User: A glutamate in a loop, two places before a pair of histidines, marks this site on 4a-hydroxytetrahydrobiopterin dehydratase from Methanobacteriales. How does my antibody Fv meet it?

Target: MSNTKLLNHEKIKKRASELENWTVSENHHLSGVFLFNDLASSMHFAVKVGKIAEEMHHDPDMSIGAGKVELIIFTKDVGGLTDLDFDFAKKVEDIIGLNSKS

Starting Fv: VH: QVQLKQSGPGLVQPGGSLSITCTVSGFSRTDYSVHWVRQSPGKGLEWLGVIWGIRDTRYNTPFTSRLSINKDNSKSQVFFKMNSLQSNDTAIYYCARPDGDDYGGFAYWGQGTLVTVSA VL: DIQMTQSPVILSVSPGERVSFSCRASQSVDTELHWYQQRTNGSPRLLIKYATELESGIPSRFSGSGSGTDFTLSINSVESEDIADYYCQQSDQHPFTFGAGTKLELK

Predicted structure:
């Protein structure tokens, strides 16, 4: 199965359960909010995200502020979520060392 | 309590433009999608496209050159615009959306807008 | 595009009878299949979502079954208010596509 094939509703639910720091919005895109102490830390994280995006040839929308980075990712060519989006999301979780408070 | 209300019927000359406003009420979030579907005797029910909360859009291939969907979250309105109408574009046009986290299965439909294109 | 084929074109039944509507997809849509009722001069009304899930507010006489390519909508005891056109629609991929419909008549 191609990792750029549009996922249906049931498959999205399954892949979403594998993530801790991302929300599925409108069955269409993944949204993540990542918190840091200052702008410098936010920028450092954003650079690491950018390297993942280059390696995967798959780019998020990034919003970078003091203490926060917001990411949105989906596969524009198919109009929604694919395995590539979830793989990206997981790589981002791996570089930050999940800070779960559950 | 979610309701979709469409602007009224239209009469369009060949080559003209169609604009329909779909107003969404009873839903307090701005991260919602709205789909557009038309119904005609020749083609039946036909999906035209969608706009999502982040304003991304996708159009059915035959309409990509002449269809534009936009939204104004502050007024809970979605705007459908189609150009270069011809007689076979005569149809009832609907806005519709799924419930909650559903992707398909449109739980909410507008009342429809009859659009007539004179031959 | 995924083609949705509904049969028969018309169903004529007496009140109280069980009726079934057939919908076939040109390729697998898993369970991404939805059923609508449309009465004269009305908007489509969602009956069944994801092949088998009864939509809130829909009478329990309606049910859906199937997966993959073959789907069935059933009414176990037809009532006069069920006179309508019935449509299936897939949401497995864009563009979403609808069947041509089956008309239900009482006679």
């Amino acid at each position: 199965m191609s990792n750029t094939k549009l996922l249906n509703h049931e498959k999205i639910k399954k892949r979403a359960s594998e993530l801790e720091n991302w929300t599925v919005s409108e069955n269409h895109h993944l949204s993540g909010v990542f918190l840091f102490n200052d702008l410098a830390s936010s920028m450092h994280f954003a650079v690491k995200v950018g390297k993942i995006a280059e390696e995967m040839h798959h780019d998020p929308d990034m919003s970078i502020g003091a203490g926060k980075v917001e990411l949105i990712i989906f596969t524009k060519d198919v109009g929604g979520l694919t395995d590539l989006d979830f793989d990206f999301a997981k790589k981002v979780e791996d570089i930050i060392g999940l800070n779960s408070k559950s | 309590q979610v309701q979709l209300k469409q602007s009224g019927p239209g009469l369009v000359q060949p080559g003209g433009s169609l604009s329909i406003t779909c107003t969404v009420s009873g839903f307090s979030r701005t991260d919602y999608s709205v789909h557009w579907v038309r119904q005609s005797p020749g083609k039946g029910l036909e999906w035209l496209g969608v706009i999502w909360g982040i304003r991304d859009t996708r159009y059915n291939t035959p309409f990509t050159s002449r269809l534009s969907i936009n939204k104004d979250n502050s007024k809970s309105q979605v705007f459908f615009k189609m150009n270069s109408l011809q007689s076979n574009d005569t149809a009832i046009y609907y806005c519709a959306r799924p419930d909650g986290d559903d992707y398909g299965g449109f739980a909410y439909w507008g009342q429809g807008t009859l659009v007539t294109v004179s031959a | 595009d995924i083609q949705m084929t509904q049969s028969p074109v018309i169903l004529s039944v007496s009140p109280g009878e069980r009726v079934s509507f057939s919908c076939r997809a040109s390729q697998s849509v898993d369970t991404e299949l939805h059923w609508y009722q449309q009465r004269t001069n009305g908007s489509p009304r969602l009956l069944i979502k994801y092949a088998t899930e009864l939509e809130s507010g829909i009478p329990s006489r309606f049910s859906g079954s199937g997966s993959g390519t073959d789907f069935t909508l059933s009414i176990n005891s037809v009532e006069s208010e069920d006179i309508a056109d019935y449509y299936c629609q897939q949401s497995d991929q864009h563009p979403f596509t609808f069947g041509a419909g089956t008309k239900l008549e009482l006679k």

Reply: The heavy chain covers that glutamate, Glu26, along with His28, His29 and parts of the stretch from Ile72 to Gly79. The light chain mainly meets Asn8, His9 and Lys11. Antibody residues carry H: or L:, target residues have no prefix, and numbering is sequential along each chain. All structures and outcomes here are predictions, so experiments might disagree.

User: Does H:Y32I/H:W52F leave affinity intact?

Reply: Yes, predicted affinity is about the same, and the start remains the baseline. In CDR-H2, H:Phe52 keeps the tryptophan's packing against Glu26 and His28 but misses Gly79. Position H:32 only grazes Glu26 either way. The salt bridge from H:Asp56 to Lys76 also disappears, without evident net cost.

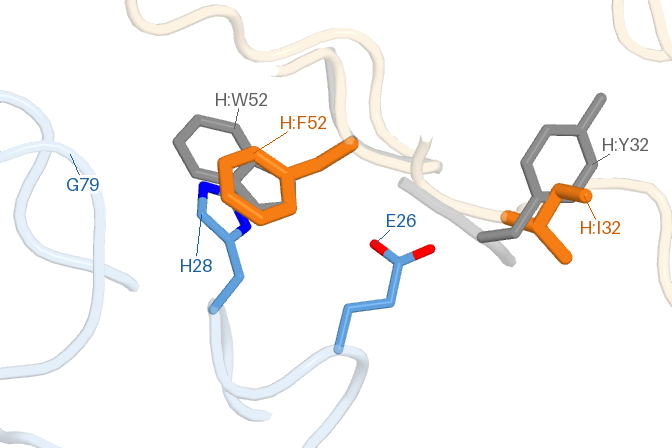
H:Y32I/H:W52F, with old side chains gray, new ones orange, and target Glu26, His28 and Gly79 blue. Dashes in these pictures mark polar contacts in a single prediction; the text goes by what most predictions agree on, which may be fewer bonds.

User: Does H:Y32A/H:Y103D compromise binding relative to the baseline?

Reply: No, it is a predicted improvement and becomes the baseline. H:Ala32 still skims Glu26, and H:Asp103 rests on Asn27 as the tyrosine did. Nearby, H:Asp101 gains hydrogen bonds to the backbone of both target residues. Removing bulk may let CDR-H3 settle, though neither change can be credited alone.

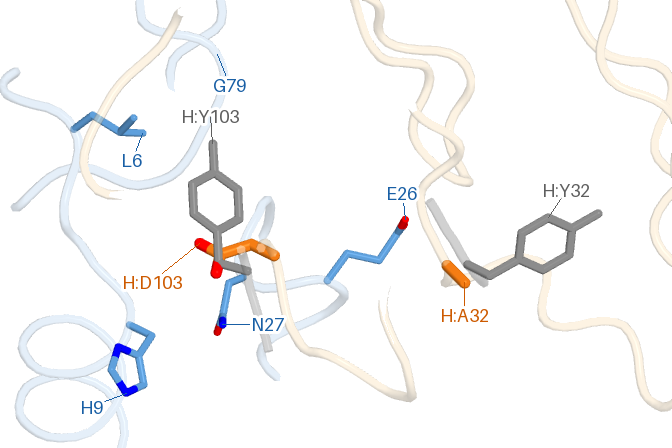
H:Y32A/H:Y103D with target residues including Glu26 and Asn27.

User: Describe the effect of H:I54A on predicted affinity.

Reply: It falls steeply, so the change is dropped. H:Ile54 nestles among His28, His29, Ile72 and Phe74, a patch that a methyl group probably cannot fill. The alanine design has no reliable placement on the target.

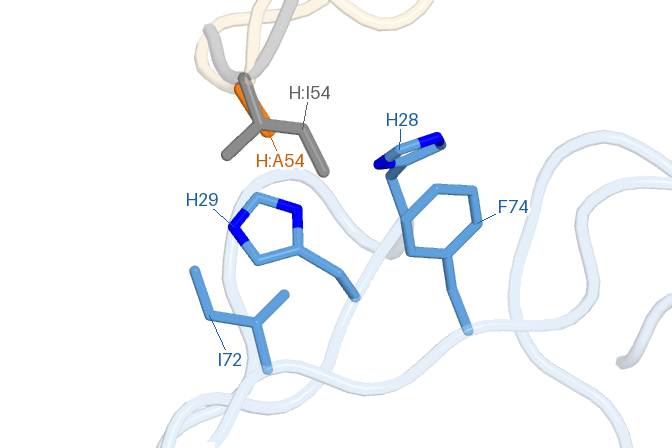
H:I54A with target His28, His29, Ile72 and Phe74.

User: Would H:D31I/H:D56L make the binder better?

Reply: Probably not; it looks far worse, and the baseline stands. H:Asp31 hardly reaches Glu26, whereas H:Asp56 hydrogen-bonds to His28, lies against Phe74 and pairs with Lys76. Leucine may suit those polar partners poorly, but with two changes and no dependable bound structure, the cause is uncertain.

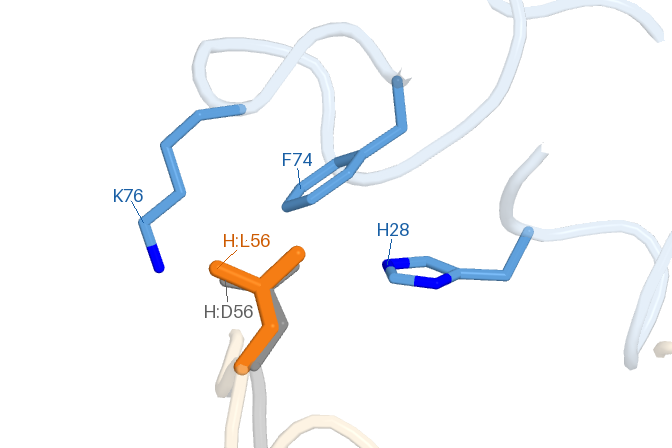
H:D56L laid onto the earlier design's pose, with target His28, Phe74 and Lys76.

User: Suppose H:W52K were present. Would this become a poorer binder?

Reply: Yes, a much poorer one is predicted, so tryptophan stays. Its broad ring spans Glu26, His28 and Gly79, while the lysine design cannot be placed with confidence. A positive charge near Glu26 apparently does not replace flat packing surface.

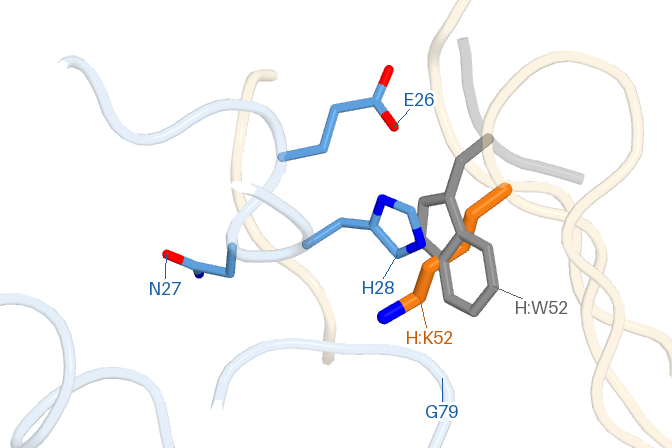
H:W52K with target Glu26, Asn27, His28 and Gly79.

User: Thinking about H:D56E/H:D101A. Worth it?

Reply: Not for binding; no real difference is expected, and neither is kept. H:Glu56 still touches His28, Phe74 and Lys76, but without the aspartate's hydrogen bond and salt bridge. H:Ala101 loses Glu26 while keeping the backbone bond to Asn27. A new bond from H:Arg58 to the Lys76 backbone may partly compensate.

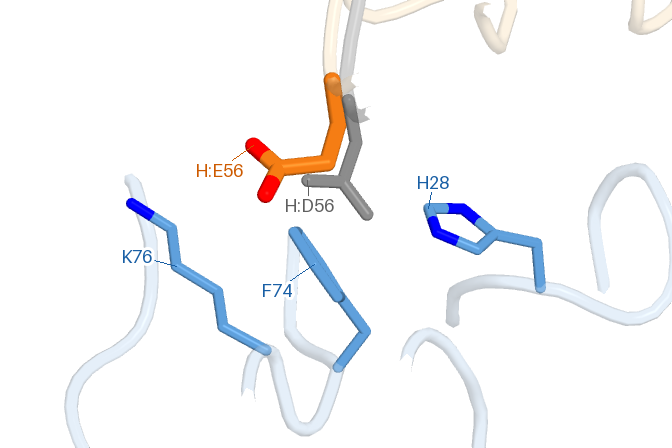
H:D56E with target His28, Phe74 and Lys76.

User: Does H:A32T leave affinity intact?

Reply: Yes, computed affinity holds, and the baseline is unchanged. Threonine, like alanine, only brushes Glu26. H:Asp101 loses its backbone bond to Asn27, which suggests that bond is dispensable.

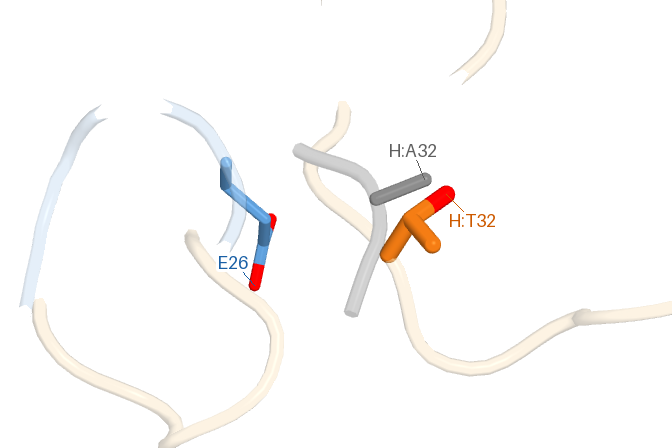
H:A32T with target Glu26.

User: Does H:A32L compromise binding?

Reply: No, predicted binding improves, making this the baseline. Leucine packs against Glu26, and neighbouring H:Ser33 gains a hydrogen bond to it, although the H:Asp101 bond to Asn27 goes. Shape may be the reason: leucine branches farther from the backbone than threonine or isoleucine, neither of which makes this contact.

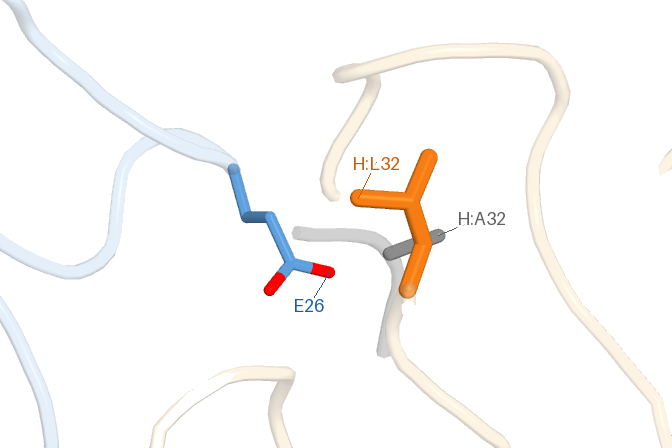
H:A32L with target Glu26.

User: Describe what H:G53A/H:R58H does to predicted affinity.

Reply: It rises, and both changes carry forward. H:Ala53 keeps glycine's backbone bond to Glu26. H:His58 gives up arginine's bond to the Asp77 backbone but stays against Val78 and Gly79. L:His94 now reaches Leu6 and bonds to the Val78 backbone, while H:Ser33 loses its added bond. A compact ring might let the light chain approach, but the two changes are not separated.

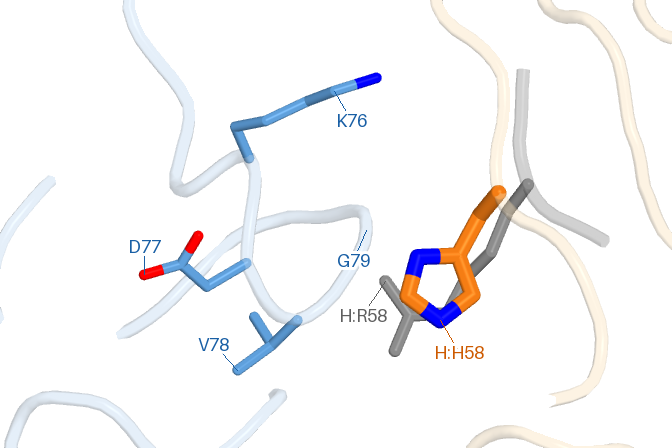
H:R58H with target Lys76, Asp77, Val78 and Gly79.

User: Would H:W52Q make the binder better?

Reply: Probably not; the prediction is far worse, so it is set aside. Of tryptophan's three partners, glutamine retains only His28, and H:Leu32 comes off Glu26. New polar contacts to Glu26, including a salt bridge from H:Arg97, seem unable to repay the lost packing.

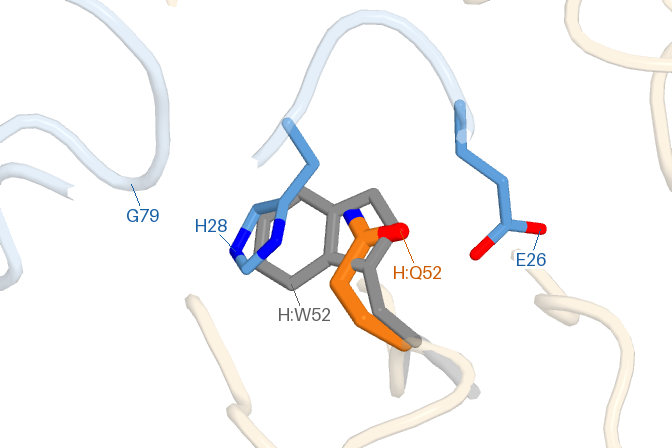
H:W52Q with target Glu26, His28 and Gly79.

User: Suppose H:S33T/L:D30E were present. Would the binder be poorer?

Reply: Yes, far poorer as modelled, and the baseline stays. L:Glu30 preserves the aspartate's hydrogen bond to Asn8 and salt bridge to Lys11. H:Thr33 bonds to Glu26 through its side chain where serine used its backbone, and H:Leu32 loses its packing. That hints at a disturbed CDR-H1, without clearing the light-chain change.

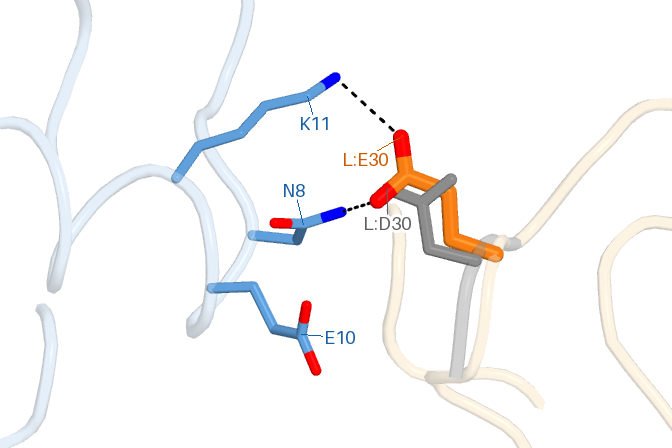
L:D30E with target Asn8, Glu10 and Lys11.

User: Thinking about H:W52H. Worth it?

Reply: Not for binding, which is expected to stay level, so tryptophan remains. Histidine loses Gly79 but lies against Glu26 and His28 and adds a hydrogen bond to Glu26. Set beside phenylalanine, lysine and glutamine, it suggests that an aromatic ring is what matters here.

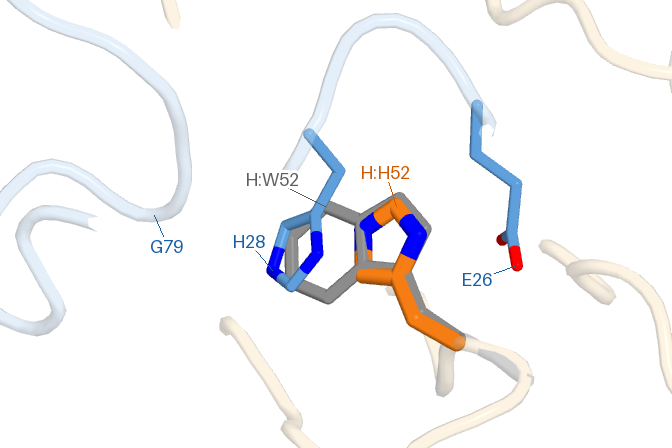
H:W52H with target Glu26, His28 and Gly79.

User: Does H:S33N/H:H58Y leave affinity intact?

Reply: Predicted affinity actually increases, and this design becomes the baseline. H:Asn33 keeps serine's backbone bond to Glu26 and adds one from its amide, a good donor for a carboxylate. H:Tyr58 covers Val78 and Gly79 as histidine did, with a larger ring. Either change or both could be responsible.

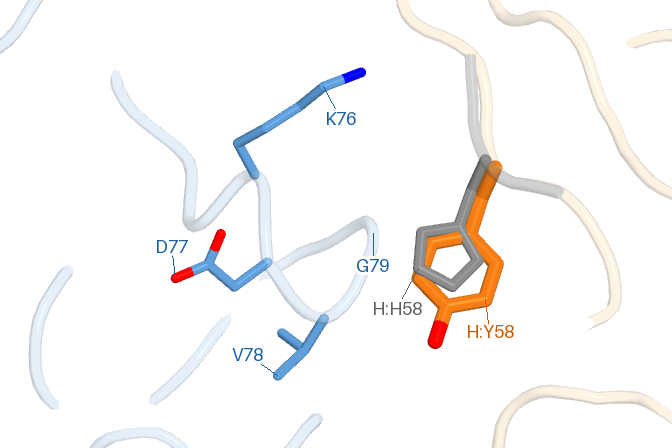
H:H58Y with target Lys76, Asp77, Val78 and Gly79.

User: Does L:S91V compromise binding relative to the baseline?

Reply: No, it is a computed improvement and is kept. Neither serine nor valine at this CDR-L3 position makes lasting contact with the target, so the effect is presumably indirect. H:Asn33 gains packing on Glu26 and L:Glu32 bonds to the Glu10 backbone, while H:Asp103 loses a bond to Asn27. The contacts do not reveal how valine brings this about.

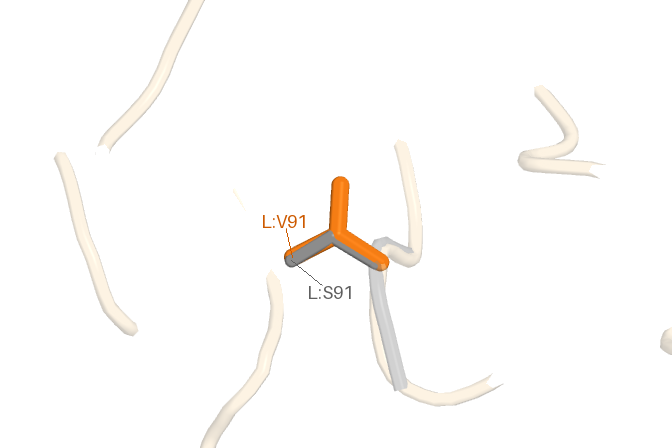
L:S91V, with no target residue close enough to draw.

User: Describe how predicted affinity responds to H:D56P/L:D30T.

Reply: It falls sharply, and both are discarded. H:Pro56 merely touches His28, losing the hydrogen bond there as well as Phe74 and Lys76. L:Thr30 trades Asn8 and Lys11 for contact with Glu10. The antibody shifts, pulling H:Leu32's packing and H:Asn33's bonds off Glu26. Losing two acid–lysine pairs may explain this, as might proline's constraint on the backbone.

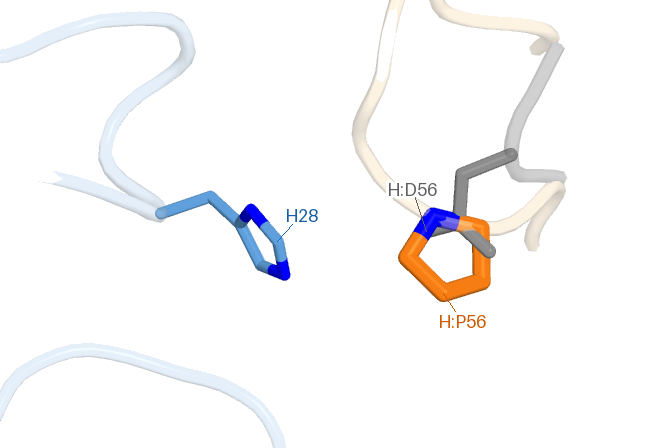
H:D56P with target His28, the old binder laid onto the new pose.

User: Would H:D102S/H:D103A make the binder better?

Reply: Probably not; it looks worse, so both aspartates stay. H:Asp102 only grazes His9 and Asn27, and serine has no stable contact. H:Ala103 gains contact with Asn27, yet H:Asn33's packing on Glu26 and L:Glu32's bond to Glu10 vanish. The changed residues' own contacts do not explain the decline.

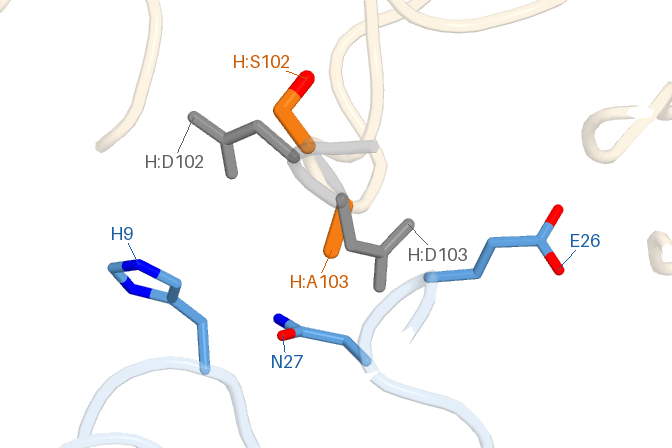
H:D102S/H:D103A with target His9, Glu26 and Asn27.

User: Which design comes out best overall?

Reply: The one carrying H:Y32L/H:S33N/H:G53A/H:R58Y/H:Y103D/L:S91V. It is predicted to bind far better than the start, with a confidently modelled interface.

Final Fv: VH: QVQLKQSGPGLVQPGGSLSITCTVSGFSRTDLNVHWVRQSPGKGLEWLGVIWAIRDTYYNTPFTSRLSINKDNSKSQVFFKMNSLQSNDTAIYYCARPDGDDDGGFAYWGQGTLVTVSA VL: DIQMTQSPVILSVSPGERVSFSCRASQSVDTELHWYQQRTNGSPRLLIKYATELESGIPSRFSGSGSGTDFTLSINSVESEDIADYYCQQVDQHPFTFGAGTKLELK

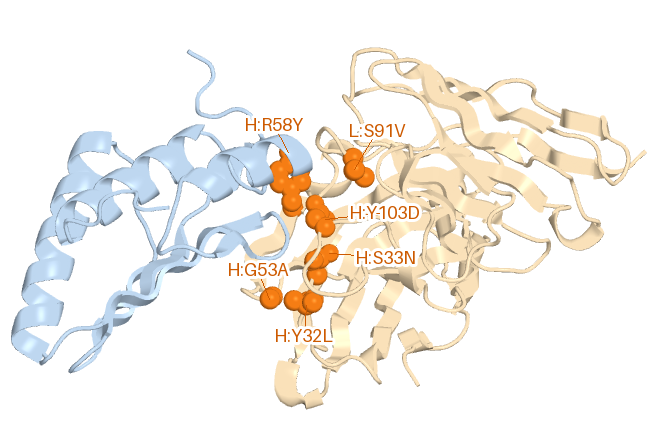
The whole final complex, with the target pale blue, the binder pale orange and side chains that differ from the start as orange spheres.

User: What does this target want from a binder?

Reply: The predictions favor close packing around Glu26 and His28: an aromatic ring at H:52, a bulky hydrophobic side chain like isoleucine at H:54, and leucine at H:32. Valine at L:91 helps from outside the contact surface.

With less certainty, since the changes come in pairs, they favor asparagine at H:33 bonding to Glu26, a small residue at H:53, a ring at H:58 over Val78 and Gly79, and acidic residues at H:56 and L:30 facing Lys76 and Lys11.

They argue against lysine or glutamine at H:52 and alanine at H:54. The pairs that put leucine or proline at H:56 also fare badly, as do H:S33T/L:D30E and, less severely, replacing H:Asp102 and H:Asp103 together.